# Reading a nanobody interface on a PqqD family protein

The starting design was a 125-residue nanobody that sat against a PqqD family protein from Novosphingobium sp. TH158, making contact through its CDR2 and CDR3 loops.

Target sequence: MAMTEHTRISRRETVVSADVSDDAILLDIDSGYFFQLNRTAARIWRLLETPQTLGELTHSLRSSFPADGDAIPADLHVFVADLVDRGIVVAAAG

Starting nanobody: QVQLQESGGGLVQAGGSLRLSCAASGRTSSIQAMGWFRKAPGKEREFVAAIGRLFSATYYADSVKGRFAFSRDNAKNTVYLQMNSLKPEDTAVYYCVASLRPVYNYDLEEEYDYWGQGTQVTVSS

Predicted complex (target, then binder):
Amino acid sequence: MAMTEHTRISRRETVVSADVSDDAILLDIDSGYFFQLNRTAARIWRLLETPQTLGELTHSLRSSFPADGDAIPADLHVFVADLVDRGIVVAAAG
Amino acid sequence: QVQLQESGGGLVQAGGSLRLSCAASGRTSSIQAMGWFRKAPGKEREFVAAIGRLFSATYYADSVKGRFAFSRDNAKNTVYLQMNSLKPEDTAVYYCVASLRPVYNYDLEEEYDYWGQGTQVTVSS
Repeated sequence: MAMTEHTRISRRETVVSADVSDDAILLDIDSGYFFQLNRTAARIWRLLETPQTLGELTHSLRSSFPADGDAIPADLHVFVADLVDRGIVVAAAG
Repeated sequence: QVQLQESGGGLVQAGGSLRLSCAASGRTSSIQAMGWFRKAPGKEREFVAAIGRLFSATYYADSVKGRFAFSRDNAKNTVYLQMNSLKPEDTAVYYCVASLRPVYNYDLEEEYDYWGQGTQVTVSS
């Protein structure tokens, strides 16, 4: 599926998480596999406590990382696509 | 598809500084993360530092925080590791690494598919 600024991203329901300082640890309860998310990835994960569009994620991240603003849309697209491929988040047409 | 070439290693006295470089060639536009691991004699390889494409975020092993600084020059497809306040225990072969996927477990060797040949850093007391 081609992702656009209107694509809705949500956490996959089988993935639970715990905060560790600025990081996060994720566990897929179906597979038992876990991921350590660094502080940057953990921030995105926390924004997804509620479903967000890619456009909404981009806006939030530009506020947090103003020096990286121009690169965020493309870099976020690659990051989210990888999370979808790993089964951590779900993308739906907006 | 990606080749990595380290440089800048050498012999330095304790308390000194050294800057390592890693030049990437090939499909460099696909690189999502770069980093450094090191191997000291008699020890297993250990994570040193990494930089991810998203936000250009940097990550450091606790043993080097505050002393090492990782940076990237996108125009030259090159990353640098500035090593200050060097100690004899920093003596190791330093390997540049890269991944074509985002890295979530930055300290795991398995996250990085491309490895350079290594450059020797020797810190004398």

In CDR2, L54 and F55 lay against a largely hydrophobic stretch of the target, while Y59 hydrogen-bonded to target N38. In CDR3, R101, P102 and Y104 met the target helix carrying F79, D82 and R86. Numbering is sequential along each chain, without an antibody numbering scheme.

All structures and outcomes here were predicted computationally, so real binding may differ. Each design was built from and compared with the baseline, the best design up to that point. Substitutions are always in the nanobody.

## 1. Y104D

Y104 in CDR3 rested against target F79, D82, L83 and R86 and hydrogen-bonded to D82. With aspartate there, the design came out far behind in the prediction and could not be placed reliably. Losing the ring probably removed substantial packing, while the new negative charge would have faced D82.

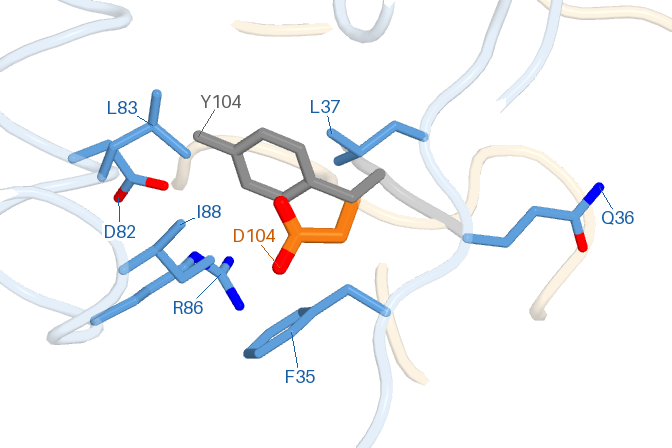
Y104D overlaid on the earlier pose near target D82, L83 and R86, with the old side chain gray, the new one orange and target residues blue. These views use one predicted model apiece and draw its polar contacts as dashes; the text counts only contacts that most of the models share.

## 2. L54I

L54 in CDR2 touched target D75 and F79. Its isomer came out level with the baseline and was not kept. The pose shifted: I54 met target F65, D68, A71, I72 and D75, and both it and nanobody R53 made backbone hydrogen bonds to D75. One set of contacts had apparently been traded for a comparable one.

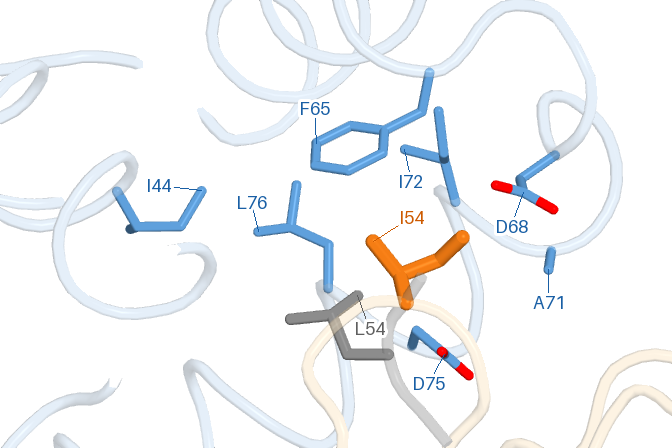
L54I among target F65, A71, I72 and D75.

## 3. F55L, S56T, Y104F and N105L

In CDR2, F55 lay against target T40, I44, L61, F65 and I72, and S56 grazed D68. In CDR3, Y104 held the helix around target D82, and N105 brushed Q36. The prediction put this design far behind, with no dependable binding mode. Shrinking F55 and removing the Y104 hydroxyl were both plausible costs, but neither was isolated.

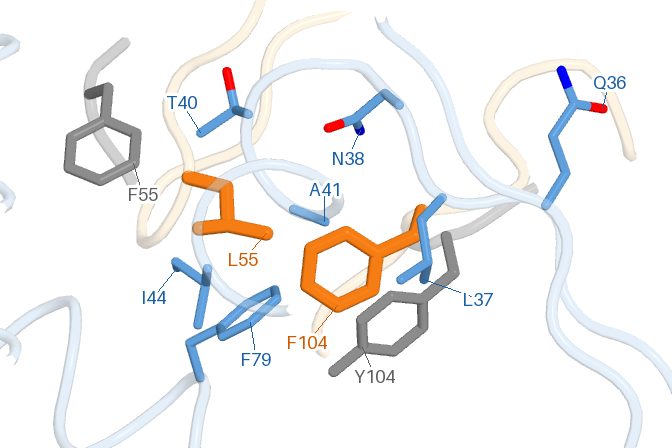
F55L and Y104F overlaid on the earlier pose, with target N38, T40, I44 and F79.

## 4. F55W, Y59Q, R101Y and P102H

F55 occupied its hydrophobic patch, and Y59 bonded to target N38. R101 formed salt bridges with target D82 and D85, while P102 touched F79 and D82. This combination also came out far behind, and its placement was uncertain. It removed charge pairing and a loop-stiffening proline while altering both CDR2 aromatics, so the cause could have been any of them.

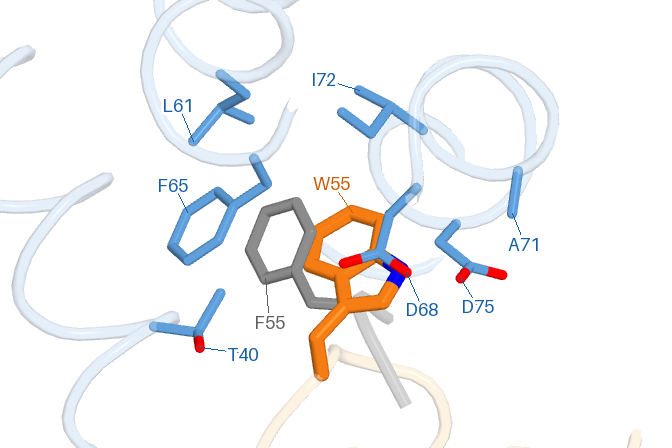
F55W beside target T40, L61, F65 and I72.

## 5. Y59L

Y59 in CDR2 both leaned on and hydrogen-bonded to N38, in a target loop. Leucine left the design behind in the prediction, without a trustworthy pose. Its side chain cannot hydrogen-bond, which probably made it a poorer partner for this polar spot.

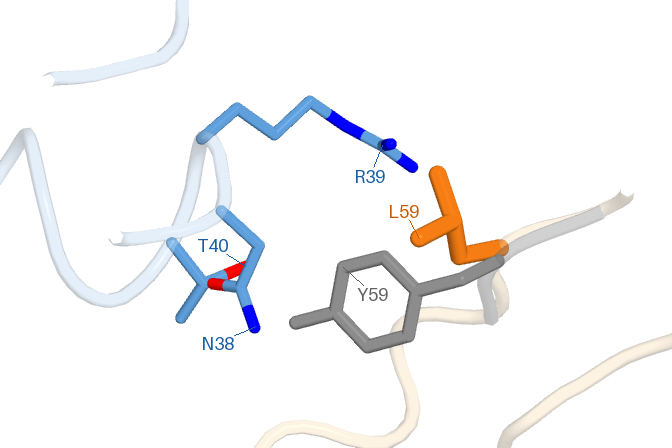
Y59L overlaid on the earlier pose, next to target N38, R39 and T40.

## 6. N105V

N105 in CDR3 made only glancing contact with Q36, on a target strand. The valine design came out far ahead in the prediction and became the baseline. V105 settled against Q36, and nanobody L54 gained contact with target L76. Valine favors an extended backbone, so it may have steadied CDR3 beside the strand while covering the nonpolar part of Q36.

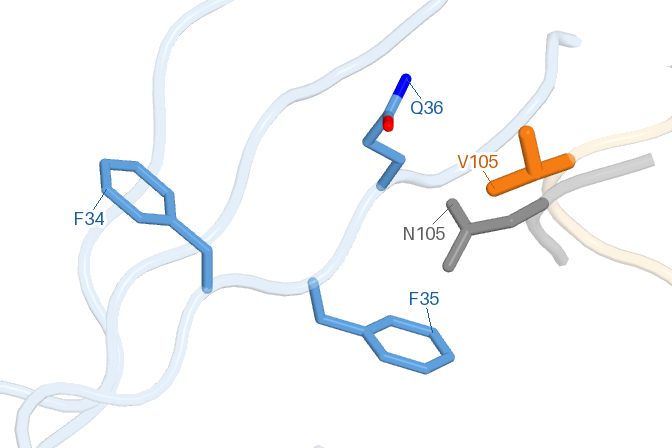
N105V beside target F34, F35 and Q36.

## 7. D107N

D107 in CDR3 had no persistent contact with the target. Swapping its acid for an amide put the design ahead in the prediction, and N107 joined V105 in the baseline. N107 also stayed clear of the target, but nanobody Y104 gained a backbone hydrogen bond to target N38. The benefit seemed indirect, perhaps from a better-shaped loop or less repulsion from an acidic target.

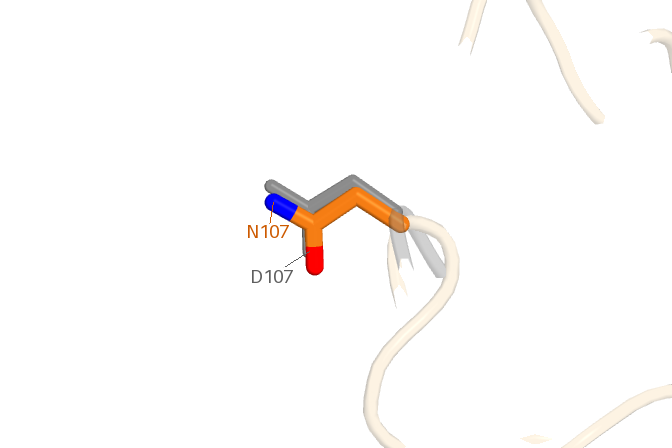
D107N, with no target residue near enough to be drawn.

## 8. V105Q

V105 rested on target Q36. With glutamine, the design came out behind the baseline. Q105 still lay against Q36, so the contacts did not explain the difference. A flexible, polar side chain may have supported the loop less well in this pose.

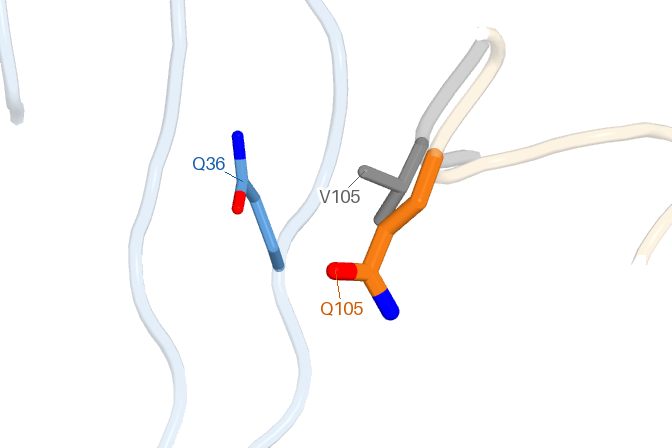
V105Q next to target Q36.

## 9. L54V

L54 now touched target T40, D75, L76 and F79. Shortening it to valine sent the design far behind in the prediction, and no reliable pose emerged. Since isoleucine had been tolerated earlier, the likelier problem in this setting was lost reach rather than branching near the backbone.

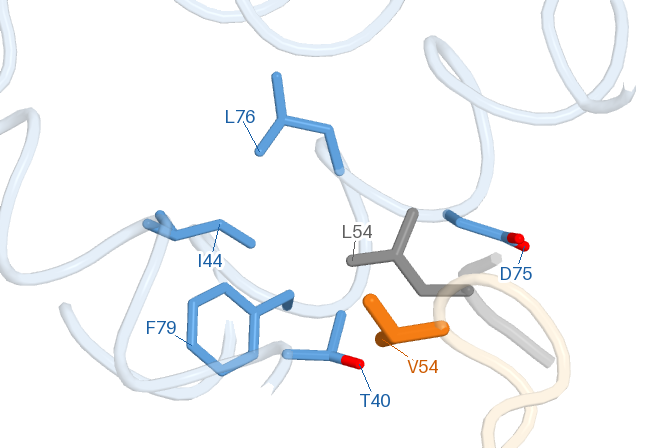
L54V with target T40, D75, L76 and F79.

## 10. V105N

This substitution restored the original asparagine in place of the valine lying on target Q36. The design came out far behind. N105 still contacted Q36, but nanobody R53 lost a salt bridge to target D75. That distant loss suggested position 105 influenced how the whole nanobody sat.

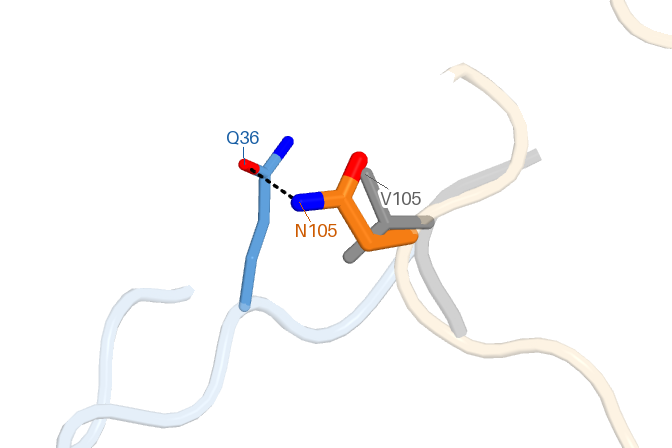
V105N next to target Q36.

## 11. A57G

A57 in CDR2 lightly touched target R39 and T40. Glycine came out behind in the prediction. The pose moved, leaving G57 just brushing target N38. Nanobody L54 gained backbone hydrogen bonds to target N38 and T40 and contact with D68, but left L76 and F79, while nanobody R53 stopped leaning on D75. A more flexible loop may have let CDR2 slip away from useful hydrophobic packing.

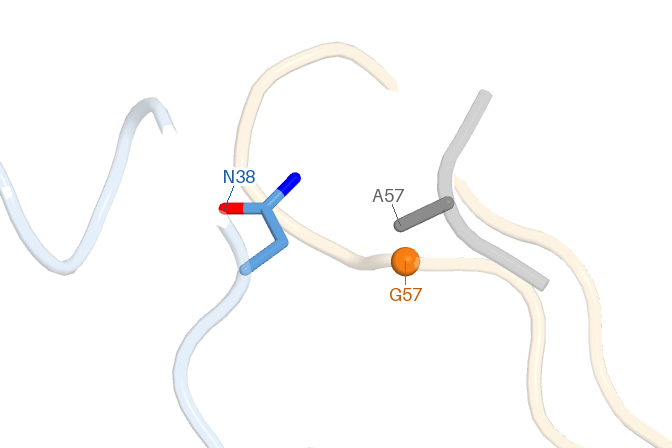
A57G near target N38, with the old nanobody overlaid on the new pose.

## 12. R53L, S56N, Y59V and Y104H

R53 formed a salt bridge with target D75, S56 grazed D68, and Y59 touched N38 and R39 and bonded to T40. Y104 contacted target A41, F79, L83 and R86 and bonded to N38 and D82. The prediction placed the design far behind and offered no credible pose. Several polar contacts were put at risk together, so no one substitution could be blamed.

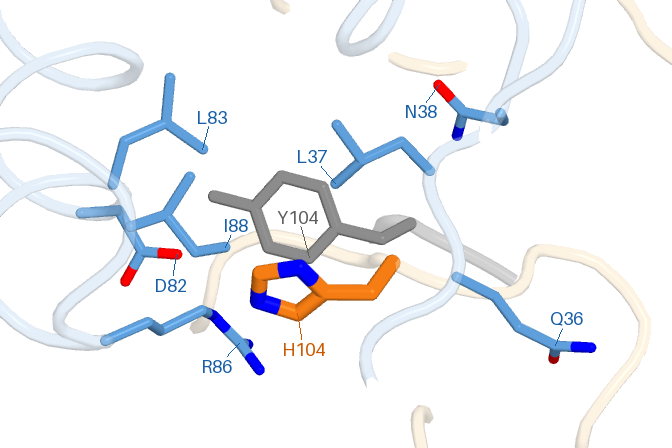
Y104H overlaid on the earlier pose, near target N38, D82, L83 and R86.

## 13. F55L, R101T, P102R and Y104W

F55 lay against target T40, L61, F65 and I72. R101 paired with target D82 and D85, and P102 and Y104 both rested on F79 and D82. This design finished far behind in the prediction, with its position unresolved. Bulkier residues at 102 and 104 may have crowded the helix, though the changes at 55 and 101 could also have been responsible.

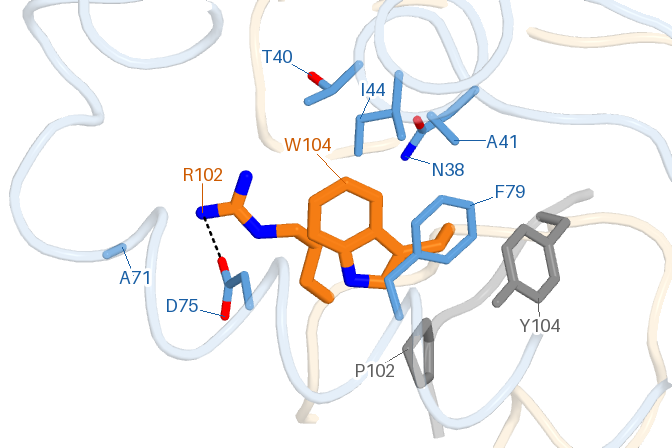
Y104W and P102R, with target N38, A41, D75 and F79.

## 14. R101K, P102L, Y104F and Y106A

Within CDR3, R101, P102 and Y104 all engaged target D82 and its helix neighbors, while Y106 touched N38. The design came out far behind and lacked a convincing pose. Keeping a positive charge at 101 and a ring at 104 was not enough, possibly because the proline, the Y104 hydroxyl and the Y106 ring all went at once.

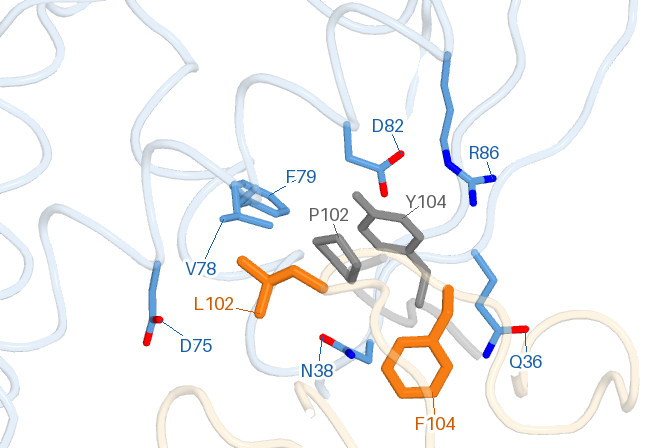
Y104F and P102L near target V78, F79, D82 and R86.

## 15. V105S

Serine replaced the valine resting on target Q36, and the design came out behind in the prediction. S105 only skimmed Q36. Nanobody Y104 reached target L37 but lost a backbone hydrogen bond to N38, and nanobody E111 gained a salt bridge with target R86. The gains apparently did not offset looser contact along the strand.

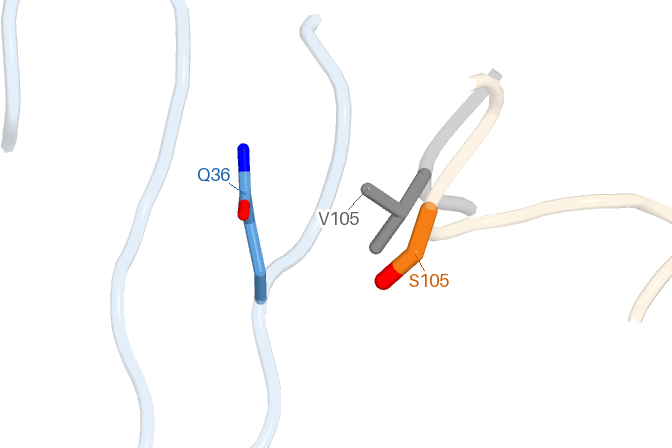
V105S next to target Q36.

## 16. G52I, R53H, L54V and V105Q

In CDR2, G52 had no lasting target contact, R53 paired with target D75, and L54 touched T40, D75, L76 and F79. In CDR3, V105 lay on target Q36. Together, the substitutions came out ahead in the prediction, and all four entered the baseline.

The pose shifted. I52 stayed off the target, H53 grazed D75, and V54 met D75 and V78. Nanobody F55 left target L61, F65 and I72 for A41 and I44, adding a backbone hydrogen bond to D75. Q105 lay against target Y33 and F34 and bonded to the F34 backbone. L54V and V105Q had each fallen behind alone, so the new pose probably gave them more suitable surroundings, although no single substitution could be credited.

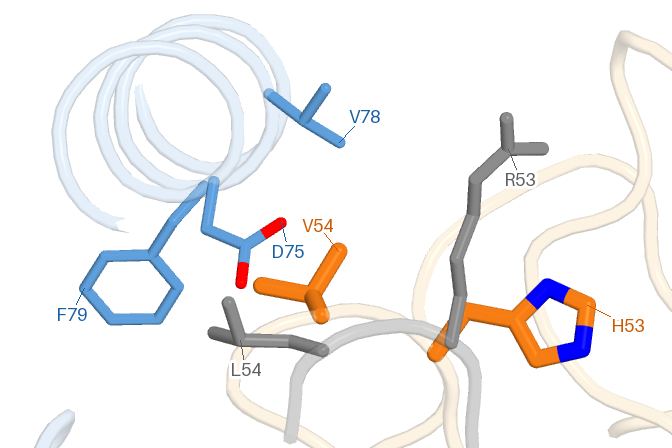
L54V and R53H near target D75, V78 and F79, with the old nanobody overlaid on the new pose.

## 17. H53K

H53 in CDR2 made only faint contact with target D75. Lysine came out about even in the prediction, so histidine stayed. K53 likewise just grazed D75 and formed no salt bridge, suggesting that a positive charge here added little in this pose.

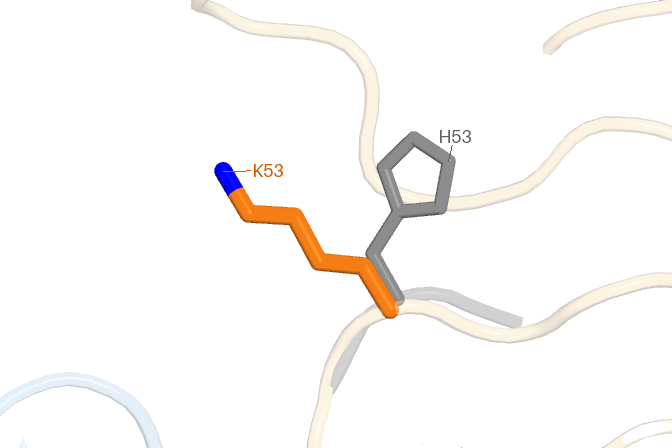
H53K, with no target residue near enough to be drawn.

## What the predictions favored

The best was design 16, which came out far ahead of the start and had a confidently predicted interface. It carried G52I, R53H, L54V, N105Q and D107N.

Final nanobody: QVQLQESGGGLVQAGGSLRLSCAASGRTSSIQAMGWFRKAPGKEREFVAAIIHVFSATYYADSVKGRFAFSRDNAKNTVYLQMNSLKPEDTAVYYCVASLRPVYQYNLEEEYDYWGQGTQVTVSS

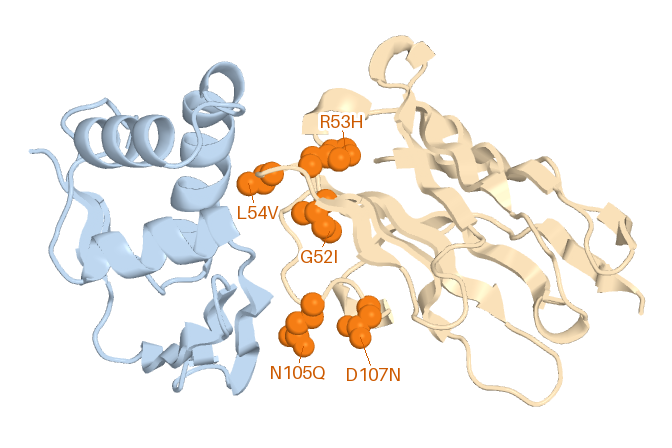
The final complex, with the target pale blue, the nanobody pale orange and side chains differing from the start as orange spheres.

The predictions favored an aromatic residue in each binding loop. F55 covered target T40, A41, I44, D75, L76 and F79, with backbone hydrogen bonds to N38 and D75. Y104 bridged strand and helix, touching target Y33, F35, L37, F79 and R86, pairing backbones with Q36 and bonding to D82. Every design that replaced either fell far behind, though only Y104D was tested alone.

Around them, the predictions favored compact nonpolar residues on the helix, with V54 against target D75 and V78, and P102 against V78 and D82. Along the strand, Q105 and E111 supplied hydrogen bonds to target F34 and Y33. Positions 54 and 105 depended on the pose: leucine and valine, respectively, suited the earlier one, while valine and glutamine came out ahead only alongside I52 and H53. Neutral asparagine was preferred to aspartate at 107. R101 remained near the like-charged target R86 without its original salt bridges, leaving its value unclear.

The predictions argued against an acid at 104, glycine at 57, leucine in place of Y59, and asparagine or serine at 105, at least in the baselines where they were tried. They also disfavored replacing several of the main contact residues around target F79 and D82 at once.